Shaping a minibinder against a sigma factor

The starting design is a 63-residue minibinder with three helices, set against a mostly helical surface of a sigma-70 family RNA polymerase sigma factor from Bacteroidia. All structures here are computer models, and every effect on binding is predicted from them rather than measured.

Target sequence: MKSNKNEFLKLLTAYQGIIHKVNRIYFRSEADREDNFQETVYQLWRSFPALQNKEKPASWIYTVAINTSISKVRKDSRIEFRDSPPDGEPVDPWEQQEQDENWQRLVNALQKLNEIDKSIMLLYMEDYSYEEIAGIVGISSSAVGVKIHRLKGQLQKQFKK

Starting binder sequence: MKEKILKESKEYLKKYLNPENEGFGKRAVRVVARMEGVKLPREEVEELAEIVVEEVKKEKAEQ

Backbone model:
Amino acid sequence: MKSNKNEFLKLLTAYQGIIHKVNRIYFRSEADREDNFQETVYQLWRSFPALQNKEKPASWIYTVAINTSISKVRKDSRIEFRDSPPDGEPVDPWEQQEQDENWQRLVNALQKLNEIDKSIMLLYMEDYSYEEIAGIVGISSSAVGVKIHRLKGQLQKQFKK
Amino acid sequence: MKEKILKESKEYLKKYLNPENEGFGKRAVRVVARMEGVKLPREEVEELAEIVVEEVKKEKAEQ
Repeated sequence: MKSNKNEFLKLLTAYQGIIHKVNRIYFRSEADREDNFQETVYQLWRSFPALQNKEKPASWIYTVAINTSISKVRKDSRIEFRDSPPDGEPVDPWEQQEQDENWQRLVNALQKLNEIDKSIMLLYMEDYSYEEIAGIVGISSSAVGVKIHRLKGQLQKQFKK
Repeated sequence: MKEKILKESKEYLKKYLNPENEGFGKRAVRVVARMEGVKLPREEVEELAEIVVEEVKKEKAEQ
């Protein structure tokens, strides 16, 4: 019998880039991102037995990572007690995709948005449909469309500067 | 519990990660510990990660 743990670790290694992408939008410090990564792994592990489509886990990982991140932001108003390790280690495999200068500019712009708007724009840029986004964030598809229209205008102003 | 975390972190680091990046040792320990429902203090993560990385590097150098 295959170990559920090994299957999870294989999936995590292949898809953890989603978690890092979400973490950079929600958390500026590396210490906060590492803490949220650990919590996201825990929530993914707990829900892994119920995952219905192991061939397409991306939506599930986005959902868990976004919900975990929002919970941490709302609960963790004080972060002053953490050490932030120096950022000087070689790039690990799951961070290589996140070093693009255009991605860093997008992350900076998204970080200024509220928690829900961050999720909407992130998912939109990952080519999720309005209906899929609505299901993940818990609002109507028409509300998603209205918010995306407004948010695109806001982001265009930031990119021009 | 430390022994289980060390053993499984070594396997994770060797099989799916890169032991030449020192950050992966800490991540392997944190992932394995958290899957066991344990949240280790930073100092303990660093201690265990050093052991894990050293042992994996030693095993690779002997091959």

The binder's second helix supplies much of the interface. Its Val31 rests on target Leu12 and Phe37, Met35 sits among target Lys5, Phe8, Leu9 and Trp45, and Arg27 and Arg34 form salt bridges with target Asp92 and Glu39, respectively. Binder Phe24 meets Pro93 and Trp94 in a target loop. From the first helix, binder Tyr12 and Tyr16 lean on target Leu9, while Glu8 pairs with target Lys5. Each variant below alters the working design, meaning the best binder so far.

The first substitution is arginine 34 to glutamate. Compared with the starting design, this variant ranks lower for predicted binding. The arginine lies along target Gln38 and Tyr42 and pairs with Glu39, whereas the variant cannot be placed reliably on the target. A likely reason is that glutamate, shorter and negative, gives up packing and turns attraction to Glu39 into repulsion. Arg34 stays.

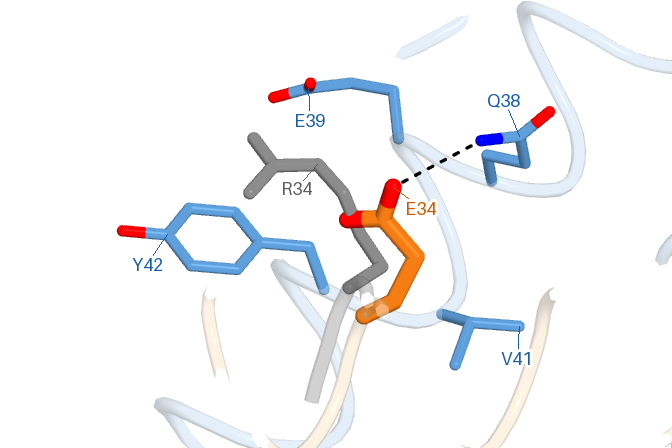
Binder arginine 34 (gray) to glutamate (orange), with target Gln38, Glu39, Val41 and Tyr42 in blue. Dashes in these pictures mark polar contacts in a single prediction; some don't hold up in repeat predictions, and the text doesn't count them.

The next variant combines glutamate 8 to arginine, arginine 27 to glutamate, arginine 34 to glutamate and arginine 42 to isoleucine. Following these substitutions, the target is expected to be bound worse than by the working design. No dependable pose emerges. The charge reversals remove the binder's partners for target Lys5, Asp92 and Glu39 at those positions, while Arg42, in the third helix, has no stable contact to lose. Mismatched charge is a plausible cause, though the separate effects are unknown, and the set is dropped.

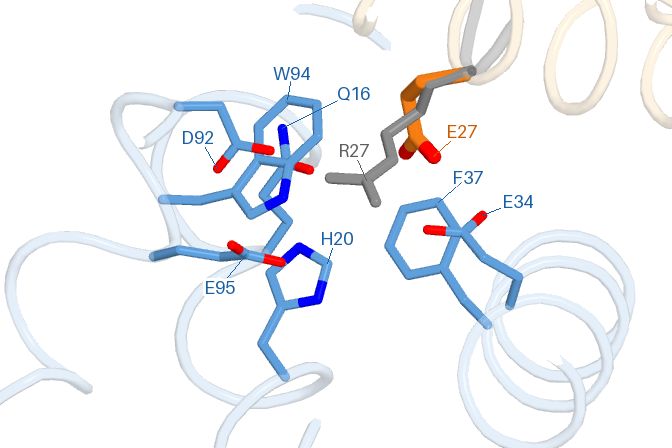
Arginine 27 to glutamate, overlaid on the earlier pose, near target Gln16, His20, Phe37, Asp92 and Trp94.

If the binder takes on glutamate 22 to proline, its engagement with the target is predicted to improve. Neither residue touches the target consistently, so contacts do not explain the gain. Position 22 lies at the beginning of the second helix, where proline's constrained backbone may help set the local shape. Pro22 enters the working design.

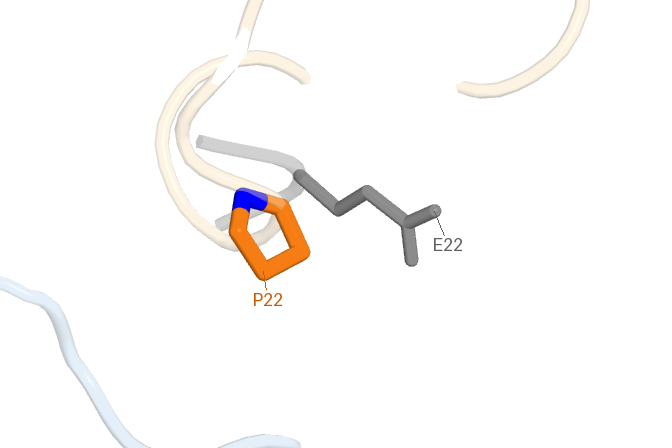
Glutamate 22 to proline, with the old binder overlaid on the new pose and no target residue close enough to draw.

For phenylalanine 24 to methionine, predicted binding is about steady. In the current model, this second-helix phenylalanine only grazes target Trp94, and methionine brushes target Pro90 instead. Binder Val31 also loses its packing on target Phe37. Trading one marginal loop contact for another seems to offer little, and Phe24 is retained.

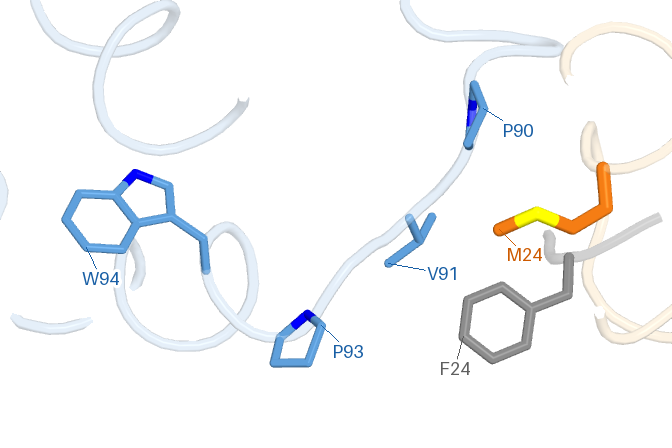
Phenylalanine 24 to methionine beside target Pro90, Val91, Pro93 and Trp94.

Set against the working design, the tyrosine 16 to phenylalanine variant ranks lower for computed binding. Both rings reach from the first helix to target Leu9, Lys10 and Thr13, so the contacts leave the loss unexplained. The chemical difference is tyrosine's hydroxyl, which may suit the partly polar surroundings of a lysine and a threonine. The binder keeps Tyr16.

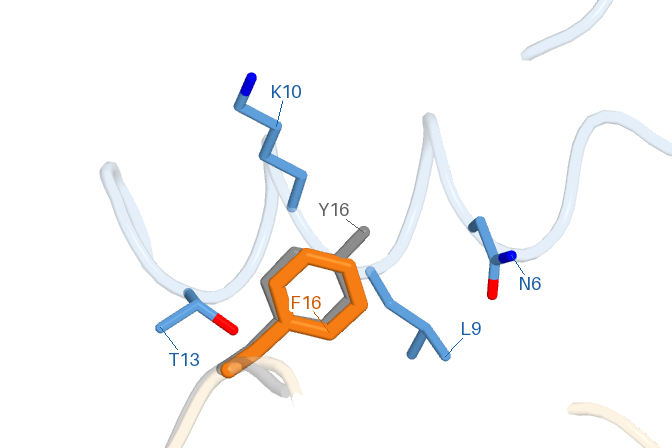
Tyrosine 16 to phenylalanine, with target Asn6, Leu9, Lys10 and Thr13.

After the substitution of arginine 30 to methionine, the target is predicted to be bound far better than by the working design. The arginine, in the second helix, lies against target Glu34 and Gln38 and forms a salt bridge with Glu34. Methionine keeps the Gln38 contact and reaches target Phe37, while binder Lys26 takes over the pairing with Glu34. The design thus appears to gain nonpolar packing on an aromatic ring without leaving the acid unpartnered. Met30 is carried forward.

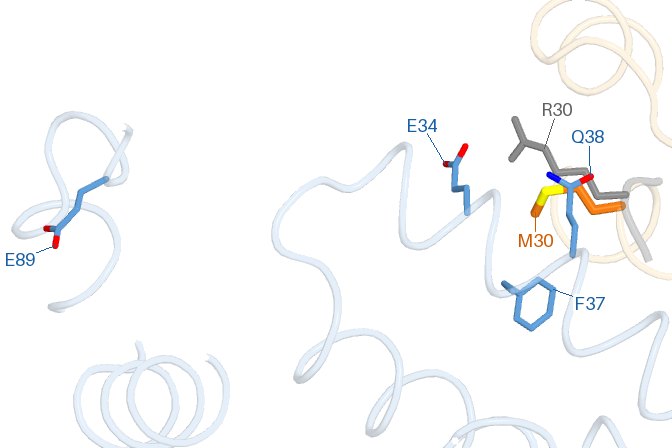
Arginine 30 to methionine among target Glu34, Phe37, Gln38 and Glu89.

If the binder adopts glycine 23 to isoleucine, its modelled engagement is enhanced. Glycine has no lasting contact, whereas isoleucine extends from early in the second helix onto target Pro93. Nearby, binder Arg27 gains packing on target His20 and loses a hydrogen bond to target Gln16. Covering the proline ring with a hydrophobic side chain probably helps, and replacing a flexible glycine may also steady the helix. Ile23 joins Pro22 and Met30 in the working design.

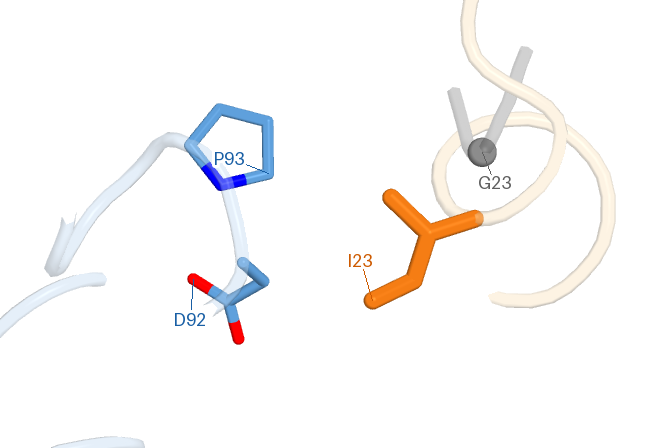
Glycine 23 to isoleucine next to target Asp92 and Pro93.

For lysine 7 to arginine, computed binding is essentially unchanged. This first-helix position keeps its positive charge and has no regular contact with the target in either form. The working design retains Lys7.

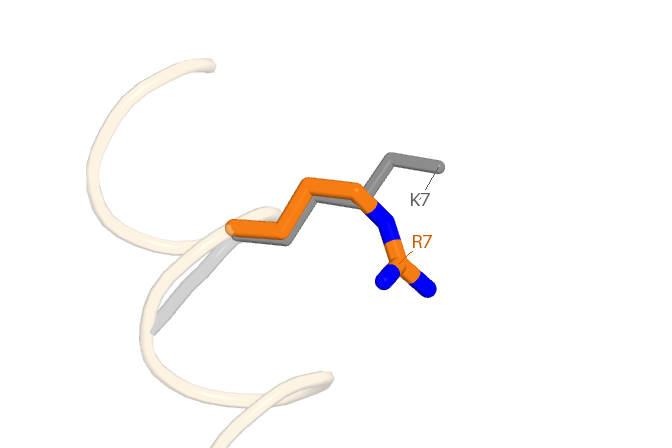
Lysine 7 to arginine, with no target residue within drawing range.

Benchmarked against the working design, the leucine 40 to tyrosine variant ranks about equally for predicted binding. The leucine, in the loop after the second helix, only skims target Gln38, and the larger tyrosine finds no steady partner. Little seems to be lost or gained, and Leu40 stays.

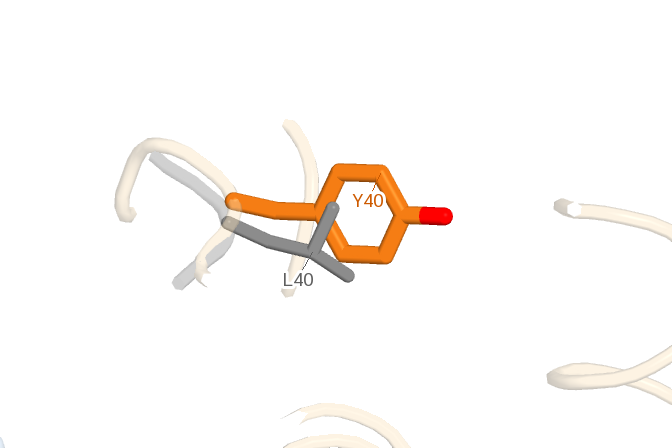
Leucine 40 to tyrosine, with no target residue near enough to show.

Following proline 41 to threonine, the target is expected to be bound about as well as before. Neither residue at this loop position holds a target contact. Binder Arg34 does gain packing on target Val41, and binder Leu40 gains a backbone hydrogen bond to target Gln38, perhaps because the loop is freer. These additions bring no clear predicted benefit, so the working design is unchanged.

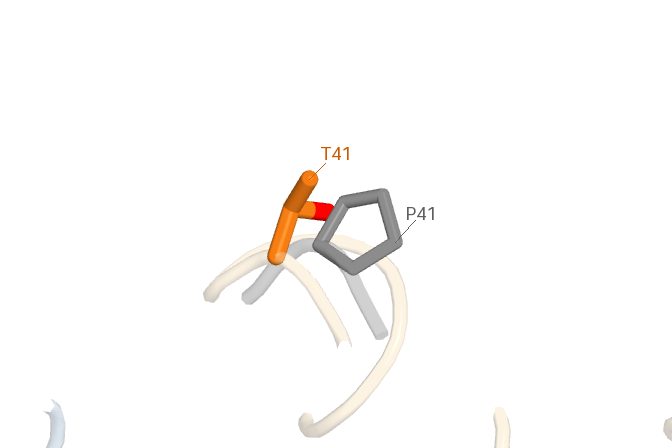
Proline 41 to threonine, with no target residue close enough to appear.

If the binder takes on arginine 27 to serine, valine 31 to isoleucine, arginine 34 to tyrosine and methionine 35 to alanine together, its engagement is predicted to be severely impaired. The variant has no trustworthy pose. In the working design, these second-helix residues provide the salt bridges to target Asp92 and Glu39 and cover a hydrophobic stretch that includes target Phe8, Leu9, Leu12, Phe37, Val41 and Trp45. Removing the charges while reshaping that packing probably undoes the central fit, although no single substitution can be blamed. None is kept.

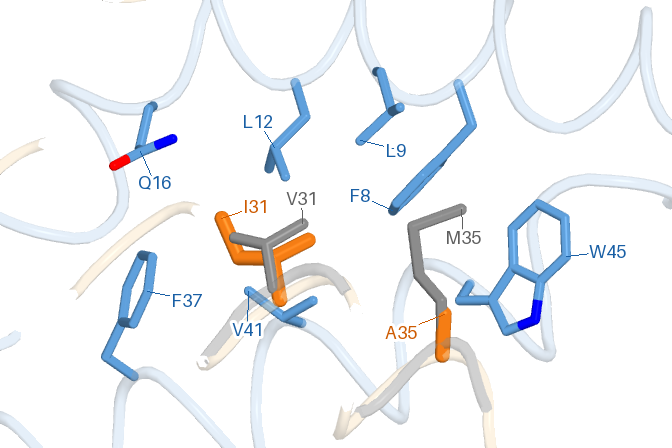
Valine 31 to isoleucine and methionine 35 to alanine, overlaid on the earlier pose, with target Phe8, Leu9, Leu12, Phe37, Val41 and Trp45.

For lysine 57 to leucine, modelled binding holds about level. This third-helix position makes no persistent target contact before or after, so the added hydrophobic surface apparently has nothing on the target to cover. Lys57 remains.

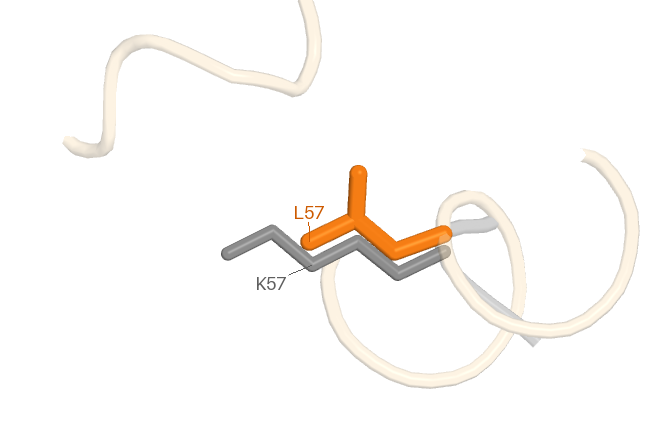
Lysine 57 to leucine, with no target residue nearby to draw.

Another variant joins tyrosine 12 to glutamate, lysine 26 to threonine, arginine 27 to asparagine and glycine 37 to valine. Compared with the working design, it ranks far lower for predicted binding. Beforehand, binder Tyr12 rests on target Leu9 and hydrogen-bonds to Thr13, binder Lys26 pairs with target Glu30 and Glu34, and binder Arg27 engages target His20, Phe37 and Asp92. Binder Gly37, in a loop, lightly touches target Tyr42. Afterward the pose is too uncertain to read. Lost charge pairing, shorter reach and a more restricted loop could all contribute, and the whole set is discarded.

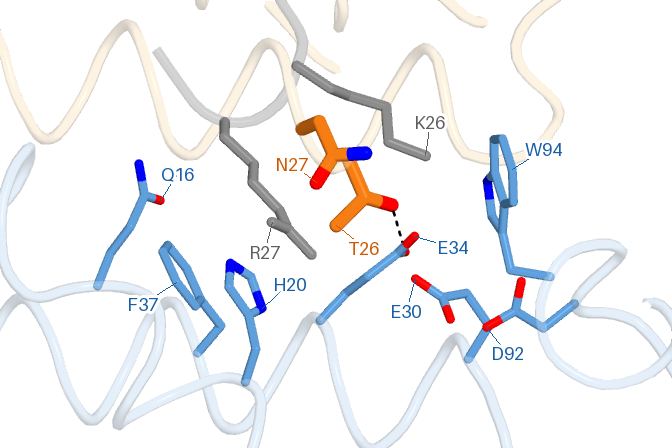
Arginine 27 to asparagine and lysine 26 to threonine near target His20, Glu30, Glu34, Phe37 and Asp92.

With methionine 35 changed to tyrosine, the target is predicted to be bound less well than by the working design. Both residues lie against target Lys5, Phe8, Leu9 and Trp45 and make a backbone hydrogen bond to Trp45. The variant even adds packing between binder Arg34 and target Val41, and a salt bridge between binder Arg42 and target Glu30. The contacts therefore do not account for the decline; possibly a flexible methionine fits this hollow better than a broad, rigid ring. Met35 stays.

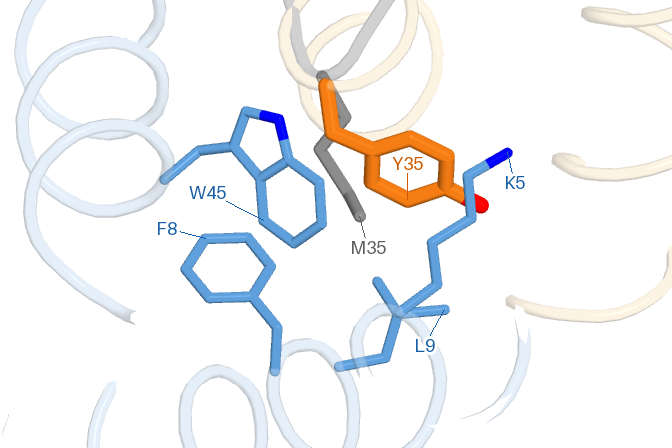
Methionine 35 to tyrosine among target Lys5, Phe8, Leu9 and Trp45.

If the binder undergoes isoleucine 23 to alanine, its engagement is expected to weaken. Alanine no longer reaches target Pro93. Binder Arg27 also leaves target His20 for a hydrogen bond to Gln16, and binder Met30 loses target Phe37. Since alanine is a good helix former, this suggests that isoleucine's advantage over glycine owes more to its bulk than to helix stability. Ile23 is kept.

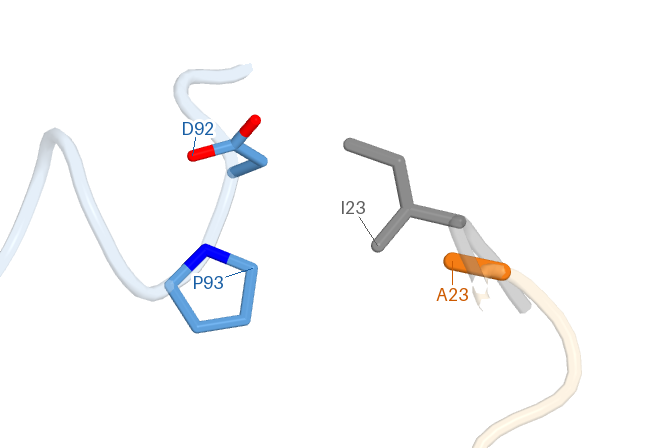
Isoleucine 23 to alanine beside target Asp92 and Pro93.

For methionine 30 to leucine, predicted binding is lower. Both side chains meet target Phe37 and Gln38, so the difference is not evident from their partners. Hydrophobicity alone seems insufficient here: the longer, unbranched methionine may settle against the ring in a way that leucine cannot. Met30 remains.

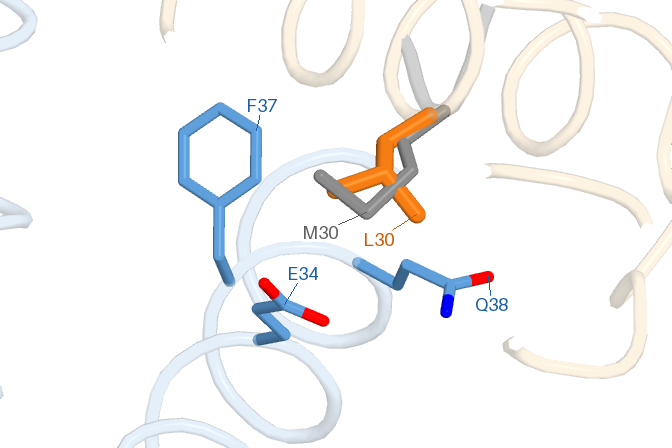
Methionine 30 to leucine, with target Glu34, Phe37 and Gln38.

The next variant combines lysine 7 to arginine, arginine 27 to methionine, leucine 40 to tyrosine and proline 41 to threonine. Benchmarked against the working design, it ranks higher for predicted binding. Binder Arg7 and Thr41 have no stable target contact, and Tyr40, like the leucine, only grazes target Gln38. Position 27 gives up its hydrogen bond to target His20 and its salt bridge with Asp92, keeps Phe37, and now lies against Gln16 and Trp94. Binder Ile23 and Lys26 also gain contact with target Trp94, and binder Phe24 with target Gln96.

The other three substitutions are each about neutral alone, which points toward Met27 and closer packing around the tryptophan. Met27 is never tested alone, however, so the gain belongs to the combination. All four are carried forward.

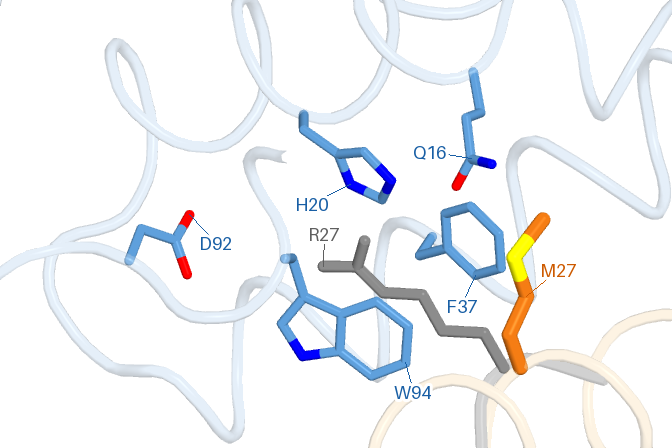
Arginine 27 to methionine among target Gln16, His20, Phe37, Asp92 and Trp94.

This variant is the best design overall, carrying Arg7, Pro22, Ile23, Met27, Met30, Tyr40 and Thr41. Its predicted binding is far better than that of the starting design, and its interface is modelled with confidence.

Final binder sequence: MKEKILRESKEYLKKYLNPENPIFGKMAVMVVARMEGVKYTREEVEELAEIVVEEVKKEKAEQ

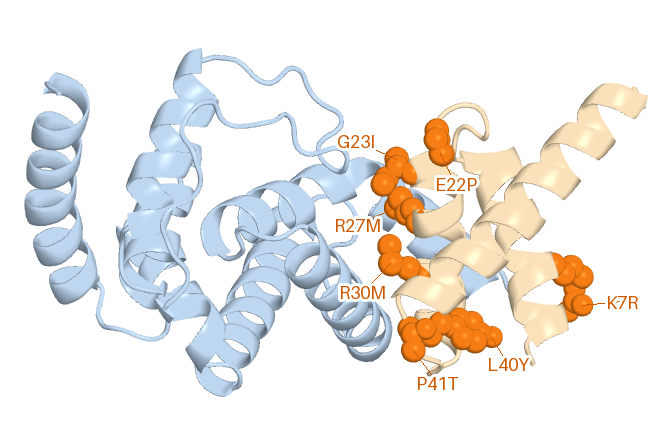
The final complex, with the target in pale blue, the binder in pale orange and the side chains that differ from the start as orange spheres.

Against this target, the predictions favor a second helix with a well-fitted nonpolar face. Binder Met27, Met30 and Val31 gather around target Phe37, binder Ile23 joins those methionines at target Trp94, and binder Met35 fills the site by target Phe8, Leu9 and Trp45. Shape matters: position 23 favors hydrophobic bulk over glycine or alanine, while positions 30 and 35 favor flexible methionine. Around this face, the favored design matches the target's charges, with binder Lys26 and Arg42 at target Glu34, Arg34 at target Glu39, Lys39 at target Asp35, and Glu8 and Glu36 at target Lys5. It also keeps binder Tyr12 and Tyr16 over target Leu9 and Thr13, and a proline at binder position 22.

The predictions argue against an acid at binder position 34, phenylalanine at 16, leucine at 30, tyrosine at 35, and stripping several charged or packing side chains at once. Single substitutions at the peripheral positions 7, 24, 40, 41 and 57 make little difference. The largest predicted gain comes with added nonpolar packing on target Phe37 while the neighboring acid keeps a positive partner.